# Side-chain swaps in a minibinder against an OmpR/PhoB-type domain

The target is an OmpR/PhoB-type domain-containing protein from Chloroflexota.

Target sequence: MSEQTLTRFRKRRKGTETRILHFAFQDLLPPGQTLALSLGTRTLSLLCDGKMILDQQFSINELRVLEPILQAFPHYCPYEVLLASLSSAPVTASSIARCRQRLLEAQGSQRWQQELRPLRRALSSVRSKLHHFGLEISNVRERGCSLTCLTYAGDMAQREVV

Starting minibinder: QSYNFNFSAKQKDKALLIYAKKLFPDESEEELKERIERIKEYVKKRGVSSENAFMPALFILAREKGKAITAKDLESIEEAMQ

Computed backbone of the complex, before any changes:
Amino acid sequence: MSEQTLTRFRKRRKGTETRILHFAFQDLLPPGQTLALSLGTRTLSLLCDGKMILDQQFSINELRVLEPILQAFPHYCPYEVLLASLSSAPVTASSIARCRQRLLEAQGSQRWQQELRPLRRALSSVRSKLHHFGLEISNVRERGCSLTCLTYAGDMAQREVV
Amino acid sequence: QSYNFNFSAKQKDKALLIYAKKLFPDESEEELKERIERIKEYVKKRGVSSENAFMPALFILAREKGKAITAKDLESIEEAMQ
């Protein structure tokens, strides 16, 4: 198979497996730093001045949680979006609304924790891996999760979620 | 193109100290070592293994000075370790 034929075959494959998302994250990352998420390899990379200085691979379920959190920055990502994203079904306005309704019905009861259990497990794993990047996932009281900087506990300046 | 630190645990400690000295030139070596140990303990407390703690410790060191680590800083650390 010629190099030209292989090149044409690769160019025709535009699916999610070759997609790379880039995040400059004003106020989270300093100038010159970006995160690159390769959906095909499920790999998050930190780039500094165009050079990769750190990478980490995520599982399928971890990626389903990680991607919407990255996409939501600087805002929090709602729990109903994260729950919808954990399913193998496509994320739609309908699937998000169904997850929101289940959360509303569970609010103020022990079912709240039951509804969030699969998300809590995935979040714990994603959070641990993000700590390698000096990043954190913070809860927004009963609403969702936001991406923030992992800060030293004695640090006088903690980055504010915007 | 990825930046690859093939440092032993002892070399990682030396590299952290080198960078800390640049960030906090008025601190004694003992003060710098105490700062690094606090950061490493915090990183460990956040669930990061000692094998993976080097980069987050560098990030936190820079943040304590109000700076961001750059590719040039990493190159300088690597050169100083030669």

All structures and binding outcomes below come from computational prediction, not measurement.

## Design 1

The predicted effect of Tyr3Glu/Pro56Lys is weaker binding than in the starting design, which serves as the reference. There, binder Tyr3 packs from a loop against target Ile53, and Pro56 in helix 3 rests on target His132. The variant cannot be placed reliably on the target. Both swaps put a charge where a ring made a packing contact, so either could be responsible.

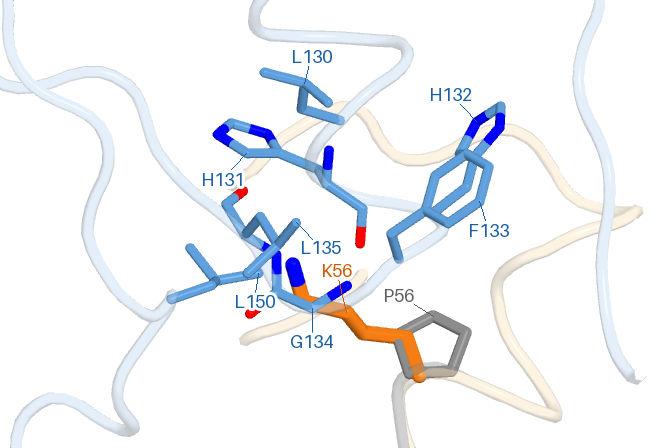
Pro56Lys near target His131, His132 and Phe133, overlaid on the earlier pose, with the old side chain gray, the new one orange and target residues blue. Only one of the repeated predictions is pictured each time, with dashes for its possible hydrogen bonds; the text follows the consensus of the predictions, so the two can differ.

## Design 2

The Arg46Tyr/Ala71Lys variant is predicted to bind less strongly than the reference. Binder Arg46, in helix 2, forms a salt bridge with target Glu136, packs on Leu150 and hydrogen-bonds through its backbone to His131. Binder Ala71, in helix 4, grazes target Cys48. No dependable pose emerges, but tyrosine cannot supply the salt bridge, and lysine may be too long for position 71.

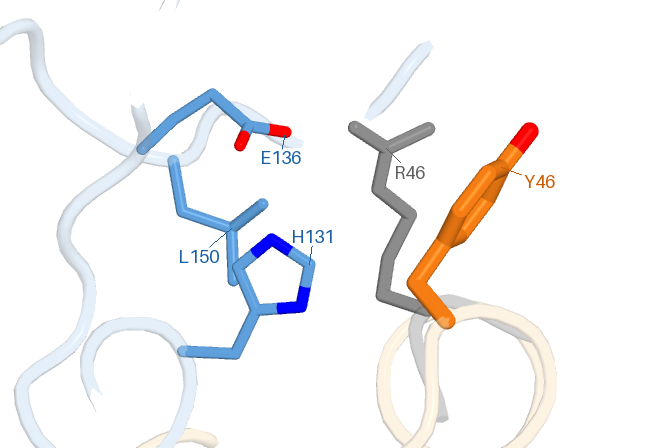
Arg46Tyr overlaid on the earlier pose, with target His131, Glu136 and Leu150.

## Design 3

After Ser2Tyr/Ala68Leu, the binder is expected to hold the target more loosely than the reference does. Both are loop positions: Ser2 brushes target Met52, and Ala68 packs on target Pro30. The larger side chains may crowd these sites, although the variant's placement is too uncertain to show this.

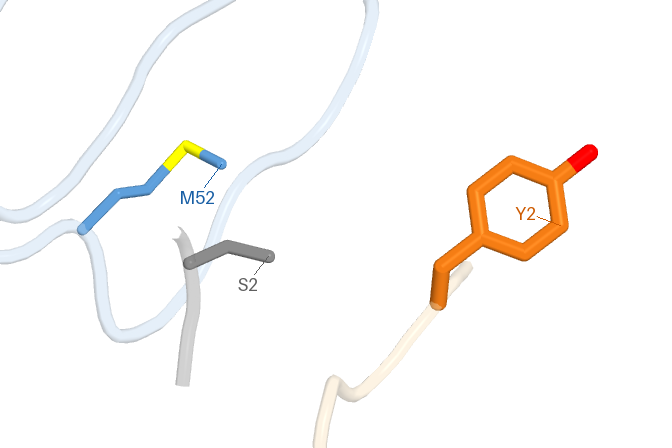
Ser2Tyr beside target Met52, overlaid on the earlier pose.

## Design 4

For Tyr42Trp/Arg63Ala, the predicted outcome is a loss of affinity. Binder Tyr42, in helix 2, lies against target Leu150 through Ala153 and hydrogen-bonds to the Thr151 backbone. Binder Arg63, in helix 3, bonds to the backbone of target Gly134 and Leu150 and packs on Gly134 and Cys149. The new arrangement is unresolved. Alanine cannot make arginine's side-chain hydrogen bonds, and tryptophan may fit its site poorly.

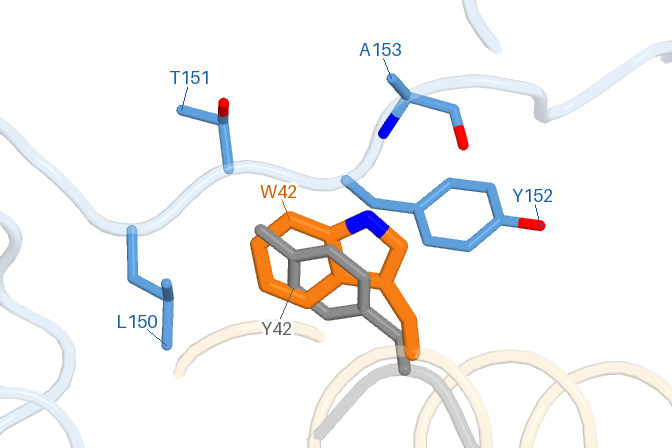
Tyr42Trp with target Leu150, Thr151, Tyr152 and Ala153.

## Design 5

Arg46Ser/Thr70Ser is predicted to weaken the interaction with the target, and it yields no trustworthy pose. Serine lacks the length and charge with which binder Arg46 reaches target Glu136. Binder loop residue Thr70 makes only glancing contact with target Cys48, so the arginine swap is the likelier cause, though it is not tested alone.

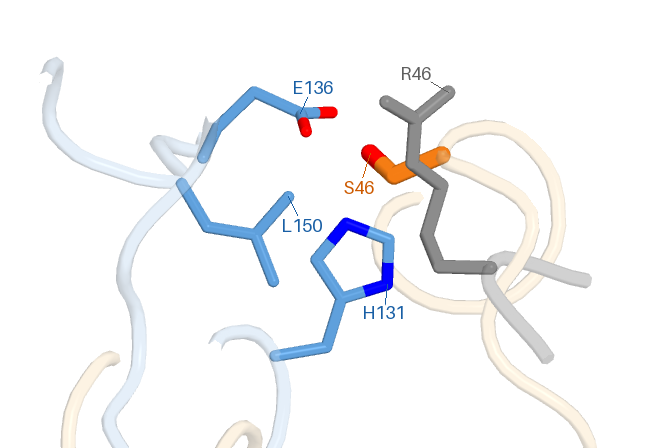
Arg46Ser with target His131, Glu136 and Leu150.

## Design 6

The model suggests that Arg46Gln/Glu75Lys leaves affinity lower than before. In the reference, binder Arg46 pairs with target Glu136, and Glu75 in helix 4 pairs with target Lys51. Glutamine removes the first charge, while lysine reverses the second and could repel Lys51. Without a reliable pose this remains an inference, and the starting design stays the reference.

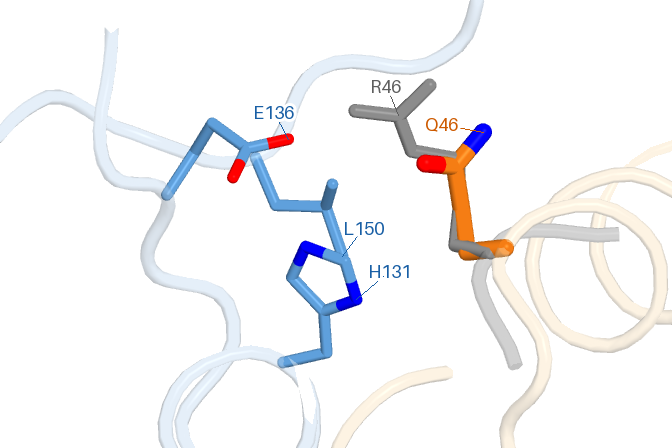
Arg46Gln overlaid on the earlier pose, with target His131, Glu136 and Leu150.

## Design 7

The predicted effect of Met55Ile/Glu64Ala, both in helix 3, is much stronger binding. Binder Met55 only skims target Ile53, Leu54 and His132, whereas Ile55 packs against Leu54 and His132. Its branched, less flexible side chain may suit this patch better. Binder Glu64 lightly touches target Tyr152, and Ala64 has no lasting contact.

Elsewhere, binder Ser2 gains a hydrogen bond to target Asp55, and Arg46 approaches the like charge of target Arg127. Binder Tyr42 and Arg46 stop packing on target Leu150, and Phe59 on target Leu46. The swaps' contributions cannot be separated, and both enter the new reference.

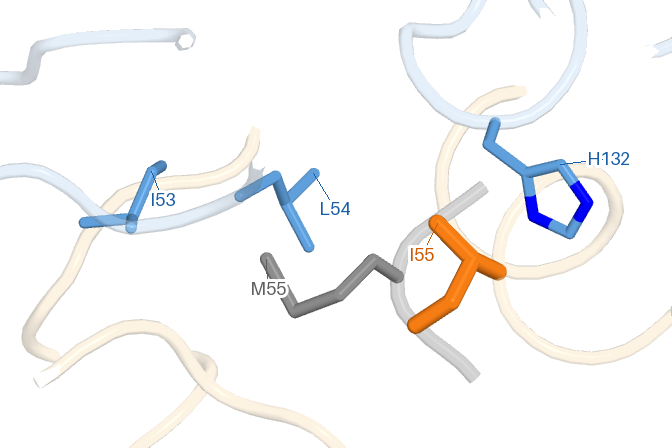
Met55Ile with target Ile53, Leu54 and His132.

## Design 8

The Ser2Arg/Glu75Met variant is predicted to bind far less strongly than the reference. Binder Ser2 now packs along target Met52, Ile53 and Leu54 and bonds to Asp55, a close fit that arginine may overfill. Methionine cannot maintain the salt bridge from binder position 75 to target Lys51. Neither explanation can be checked, because the variant's position is uncertain.

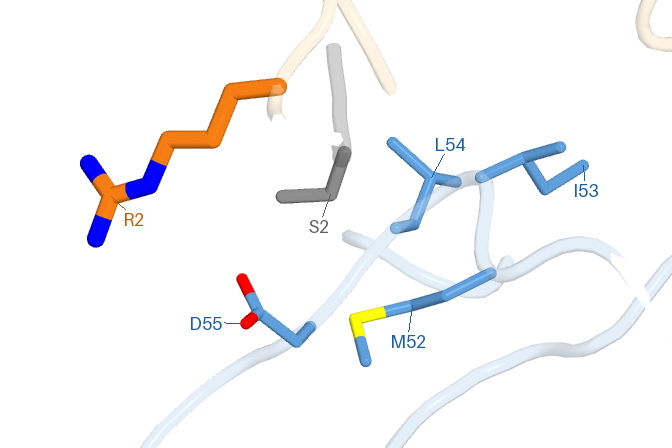
Ser2Arg overlaid on the earlier pose, with target Met52, Ile53, Leu54 and Asp55.

## Design 9

After Asn52Asp/Ala71Val, the binder is expected to hold the target much more loosely. Binder Asn52, in a loop, has no persistent target contact in the reference, and Ala71 just reaches target Cys48 and Ile53. The added charge could be unfavorable, or valine's branching could disturb helix 4 or its fit. No credible pose is available to distinguish these possibilities.

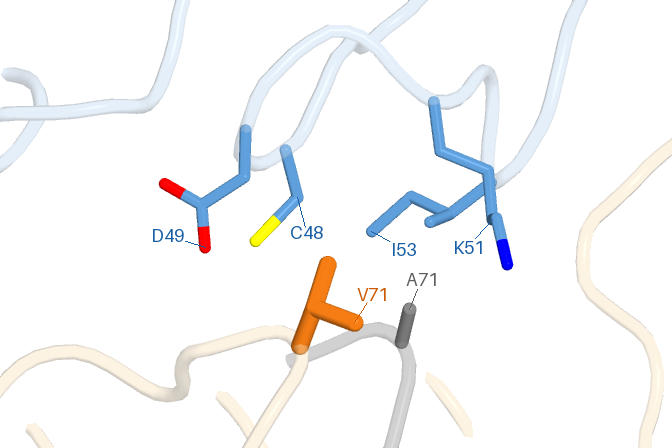
Ala71Val with target Cys48, Asp49, Lys51 and Ile53.

## Design 10

For Tyr42Phe/Ala57Val, the predicted outcome is reduced affinity. Binder Phe42 packs on target Leu150, Thr151 and Tyr152, whereas the reference tyrosine only grazes the first two. Position 57, in helix 3, has no steady target contact as either residue.

The pose shifts, however. Binder Arg46 regains its contacts with target Leu150 and, through its backbone, His131, and Val48 packs on target His132. Binder Ser2 loses its hold on target Met52, Leu54 and Asp55. Valine may move the binder by altering its internal packing, at a cost exceeding the local gains.

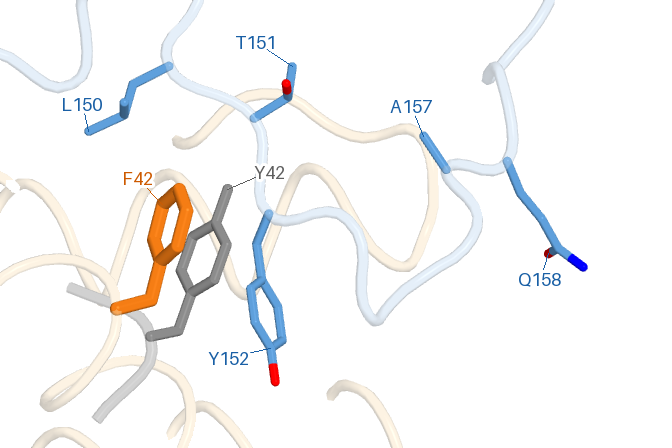
Tyr42Phe with target Leu150, Thr151 and Tyr152.

## Design 11

Phe24Tyr/Arg63Asn is predicted to weaken the interaction greatly. Binder Phe24 sits in a loop without stable target contacts, while Arg63 bonds to the backbone of target Gly134 and packs on Gly134 and Cys149. The variant has no well-defined pose. Asparagine can donate hydrogen bonds but is probably too short here, consistent with the alanine in design 4.

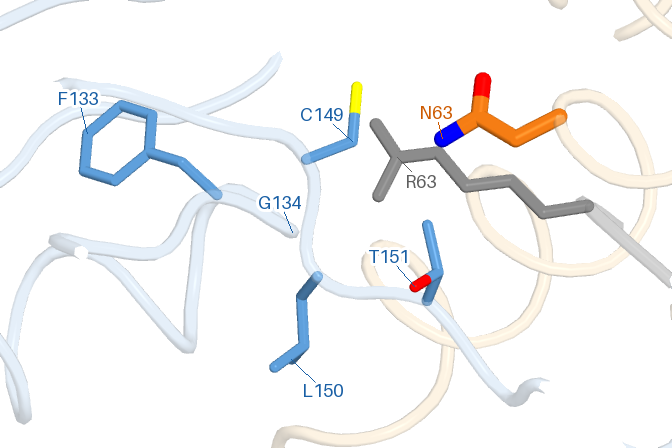
Arg63Asn with target Phe133, Gly134, Cys149 and Leu150.

## Design 12

The model suggests that Ser2Ala/Ile69Leu leaves affinity higher than before. Binder Ala2 still packs on target Met52 and Leu54, but gives up serine's packing on Ile53 and hydrogen bond to Asp55, which therefore appears dispensable. In its loop, binder Leu69 keeps the backbone hydrogen bond to target Gln33. The contacts do not explain the gain. This design becomes the reference.

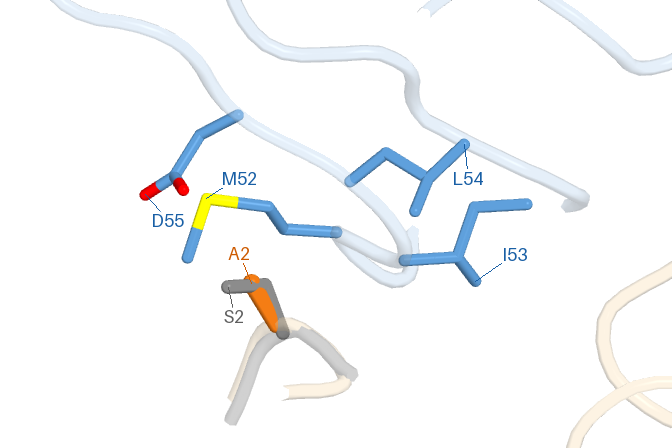
Ser2Ala with target Met52, Ile53, Leu54 and Asp55.

## Design 13

The expected effect of Glu27Leu/Val43Leu is that binding stays about the same. Binder loop position 27 remains clear of the target, and Leu43 in helix 2 adds only a faint contact with target Leu150. Binder Arg35 and Ala64 newly pack on target Met156, apparently to little effect. Neither swap is kept.

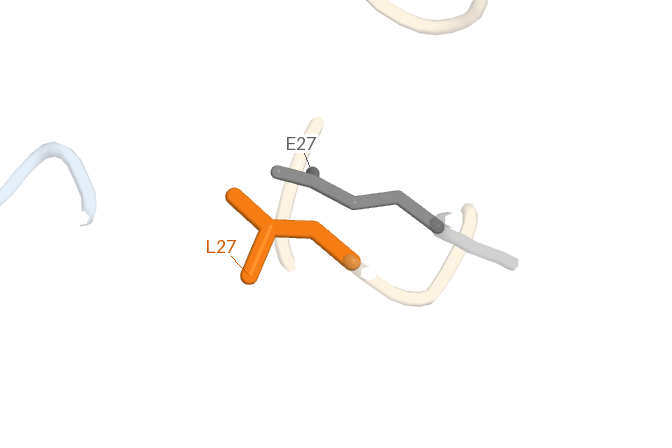
Glu27Leu, with no target residue close enough to be drawn.

## Design 14

Tested on the current reference, the Asn52Asp/Ala71Val variant is predicted to bind far less strongly, as in design 9. Binder Asn52 still lacks a steady contact, while Ala71 now packs on target Cys48, which may leave little room for valine. Again the binder cannot be positioned with confidence.

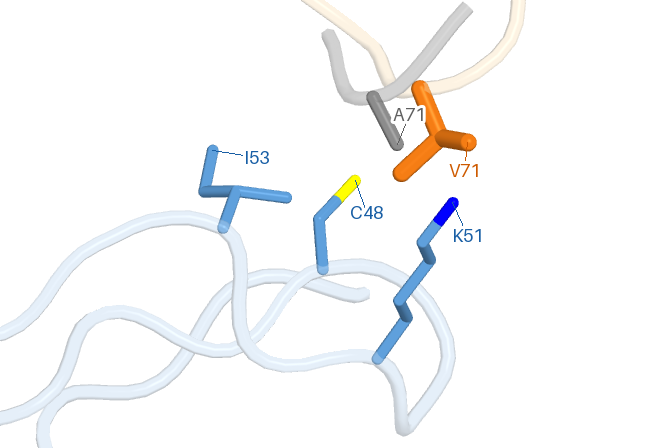
Ala71Val with target Cys48, Lys51 and Ile53.

## Design 15

After Tyr42Lys/Arg46Ser, the binder is expected to hold the target far more loosely, and its pose is indeterminate. In the reference, binder Tyr42 packs on target Thr151 and Tyr152 and bonds to the Thr151 backbone. Binder Arg46 packs on target His131 and pairs with Glu136. Losing the ring and the salt bridge plausibly outweighs any relief of repulsion from target Arg127.

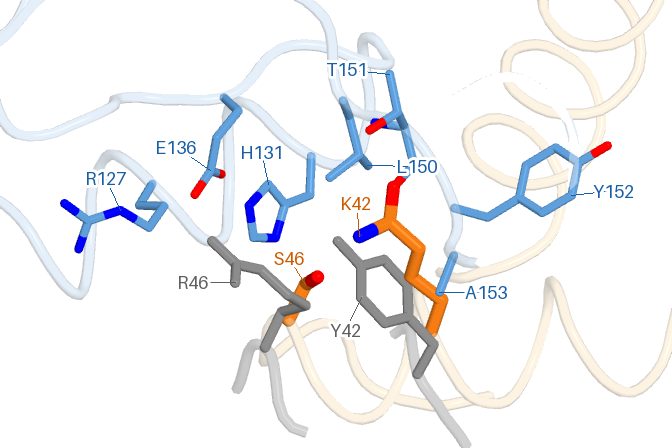
Tyr42Lys/Arg46Ser with target Arg127, His131, Glu136, Thr151 and Tyr152.

## Design 16

For Tyr42Phe/Asn52Asp, the predicted outcome is a large gain of affinity. Binder Phe42 retains the packing on target Thr151 and Tyr152 without tyrosine's hydrogen bond. Binder Asp52 makes no steady target contact, but its neighbor Glu51 now hydrogen-bonds to target Ser128 and His131. Meanwhile, binder Arg46 and Val48 stop packing on His131.

The gain may come from this rearrangement, though neither swap can be credited alone. Each also appears in a design predicted to be weaker, which casts suspicion on the earlier partners, Ala57Val and Ala71Val. Both Tyr42Phe and Asn52Asp pass into the new reference.

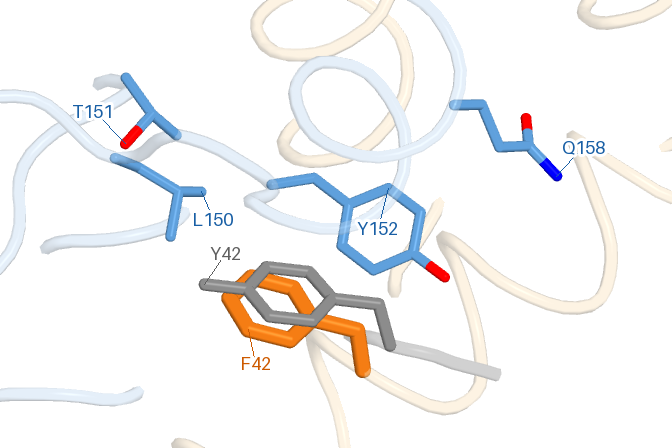
Tyr42Phe with target Leu150, Thr151, Tyr152 and Gln158.

## Design 17

Phe59Ile/Leu69Asn is predicted to weaken the interaction sharply. Binder Phe59, in helix 3, packs on target Leu54, Phe133 and Gly134, whereas the smaller isoleucine only brushes Leu46, Phe133 and Gly134. Binder Asn69 loses the backbone bond to target Gln33.

The pose moves, breaking binder Tyr3's backbone bond with target Ile53, Arg46's bridge to target Glu136 and Glu51's bond to target Ser128. New packing by binder Phe42, Arg46 and Val48 does not appear to compensate. An underfilled hydrophobic site, a loosened loop or both could be responsible.

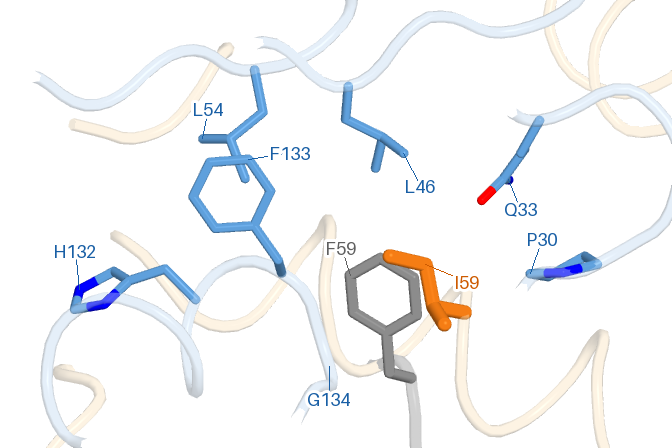
Phe59Ile with target Leu46, Leu54, Phe133 and Gly134.

## Design 18

The model suggests that Gly47Thr/Leu69Thr leaves affinity far lower than before. Binder Gly47, at the end of helix 2, lies lightly against target Ser128 and His131 and near Ser124. Threonine packs on His131, and binder Glu51 loses its hydrogen bonds to Ser128 and His131, possibly displaced by the added bulk. This occurs despite new packing of binder Pro56 on target His132 and Phe59 on target Leu46. Binder Thr69 keeps the backbone bond to target Gln33, but may still contribute to the loss.

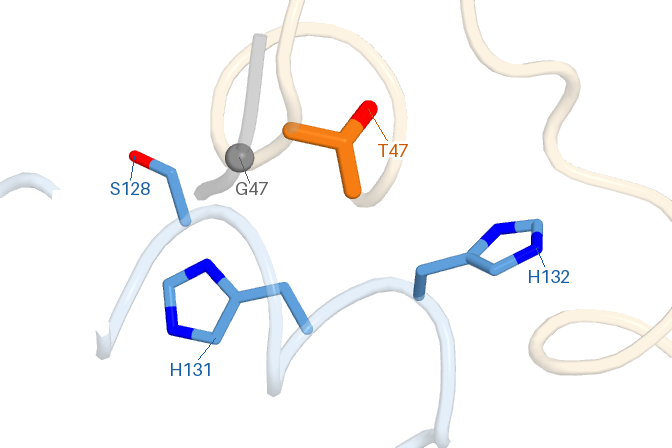
Gly47Thr with target Ser128, His131 and His132, the old binder overlaid on the new pose.

## Final design and target preferences

Design 16 is the best overall, carrying Ser2Ala/Tyr42Phe/Asn52Asp/Met55Ile/Glu64Ala/Ile69Leu. Its interface is modelled with confidence, and its predicted binding is far stronger than that of the starting design.

Final sequence: QAYNFNFSAKQKDKALLIYAKKLFPDESEEELKERIERIKEFVKKRGVSSEDAFIPALFILARAKGKALTAKDLESIEEAMQ

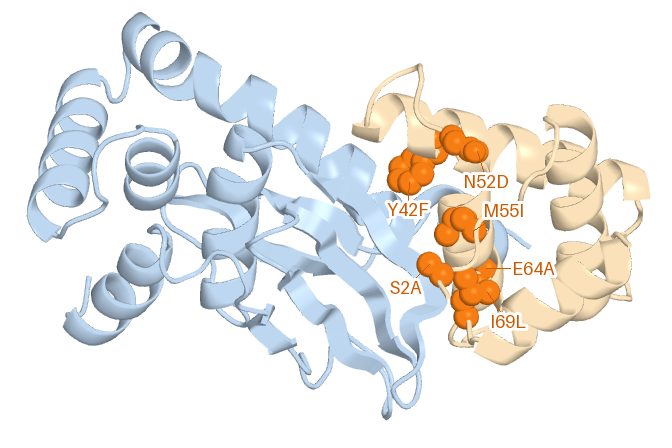
The final complex, with the target pale blue, the binder pale orange and side chains that differ from the start as orange spheres.

Because swaps come in pairs, preferences at single positions are inferences. The predictions favor a hydrophobic center, with binder Ile55, Phe59 and Leu74 against target Leu54, and Phe59 also covering Phe133 and Gly134. Binder Tyr3 pairs backbone to backbone with target Ile53. Binder Phe42 supplies a ring against target Thr151 and Tyr152, with no apparent need for a hydroxyl.

Around this center, the predictions favor a long hydrogen-bond donor, binder Arg63, reaching the backbone of target Gly134 and Leu150. They also favor complementary charges, binder Arg46 opposite target Glu136 and binder Glu75 opposite target Lys51. Binder Glu51 bonds to target Ser128 and His131, while the backbone of binder Leu69 holds target Gln33.

On the binder, the predictions argue against bulk at positions 2, 47, 57, 68 and 71, charges at 3, 42 and 56, and small polar residues at 69. They likewise disfavor shortening Phe59 or Arg63 and removing either salt bridge.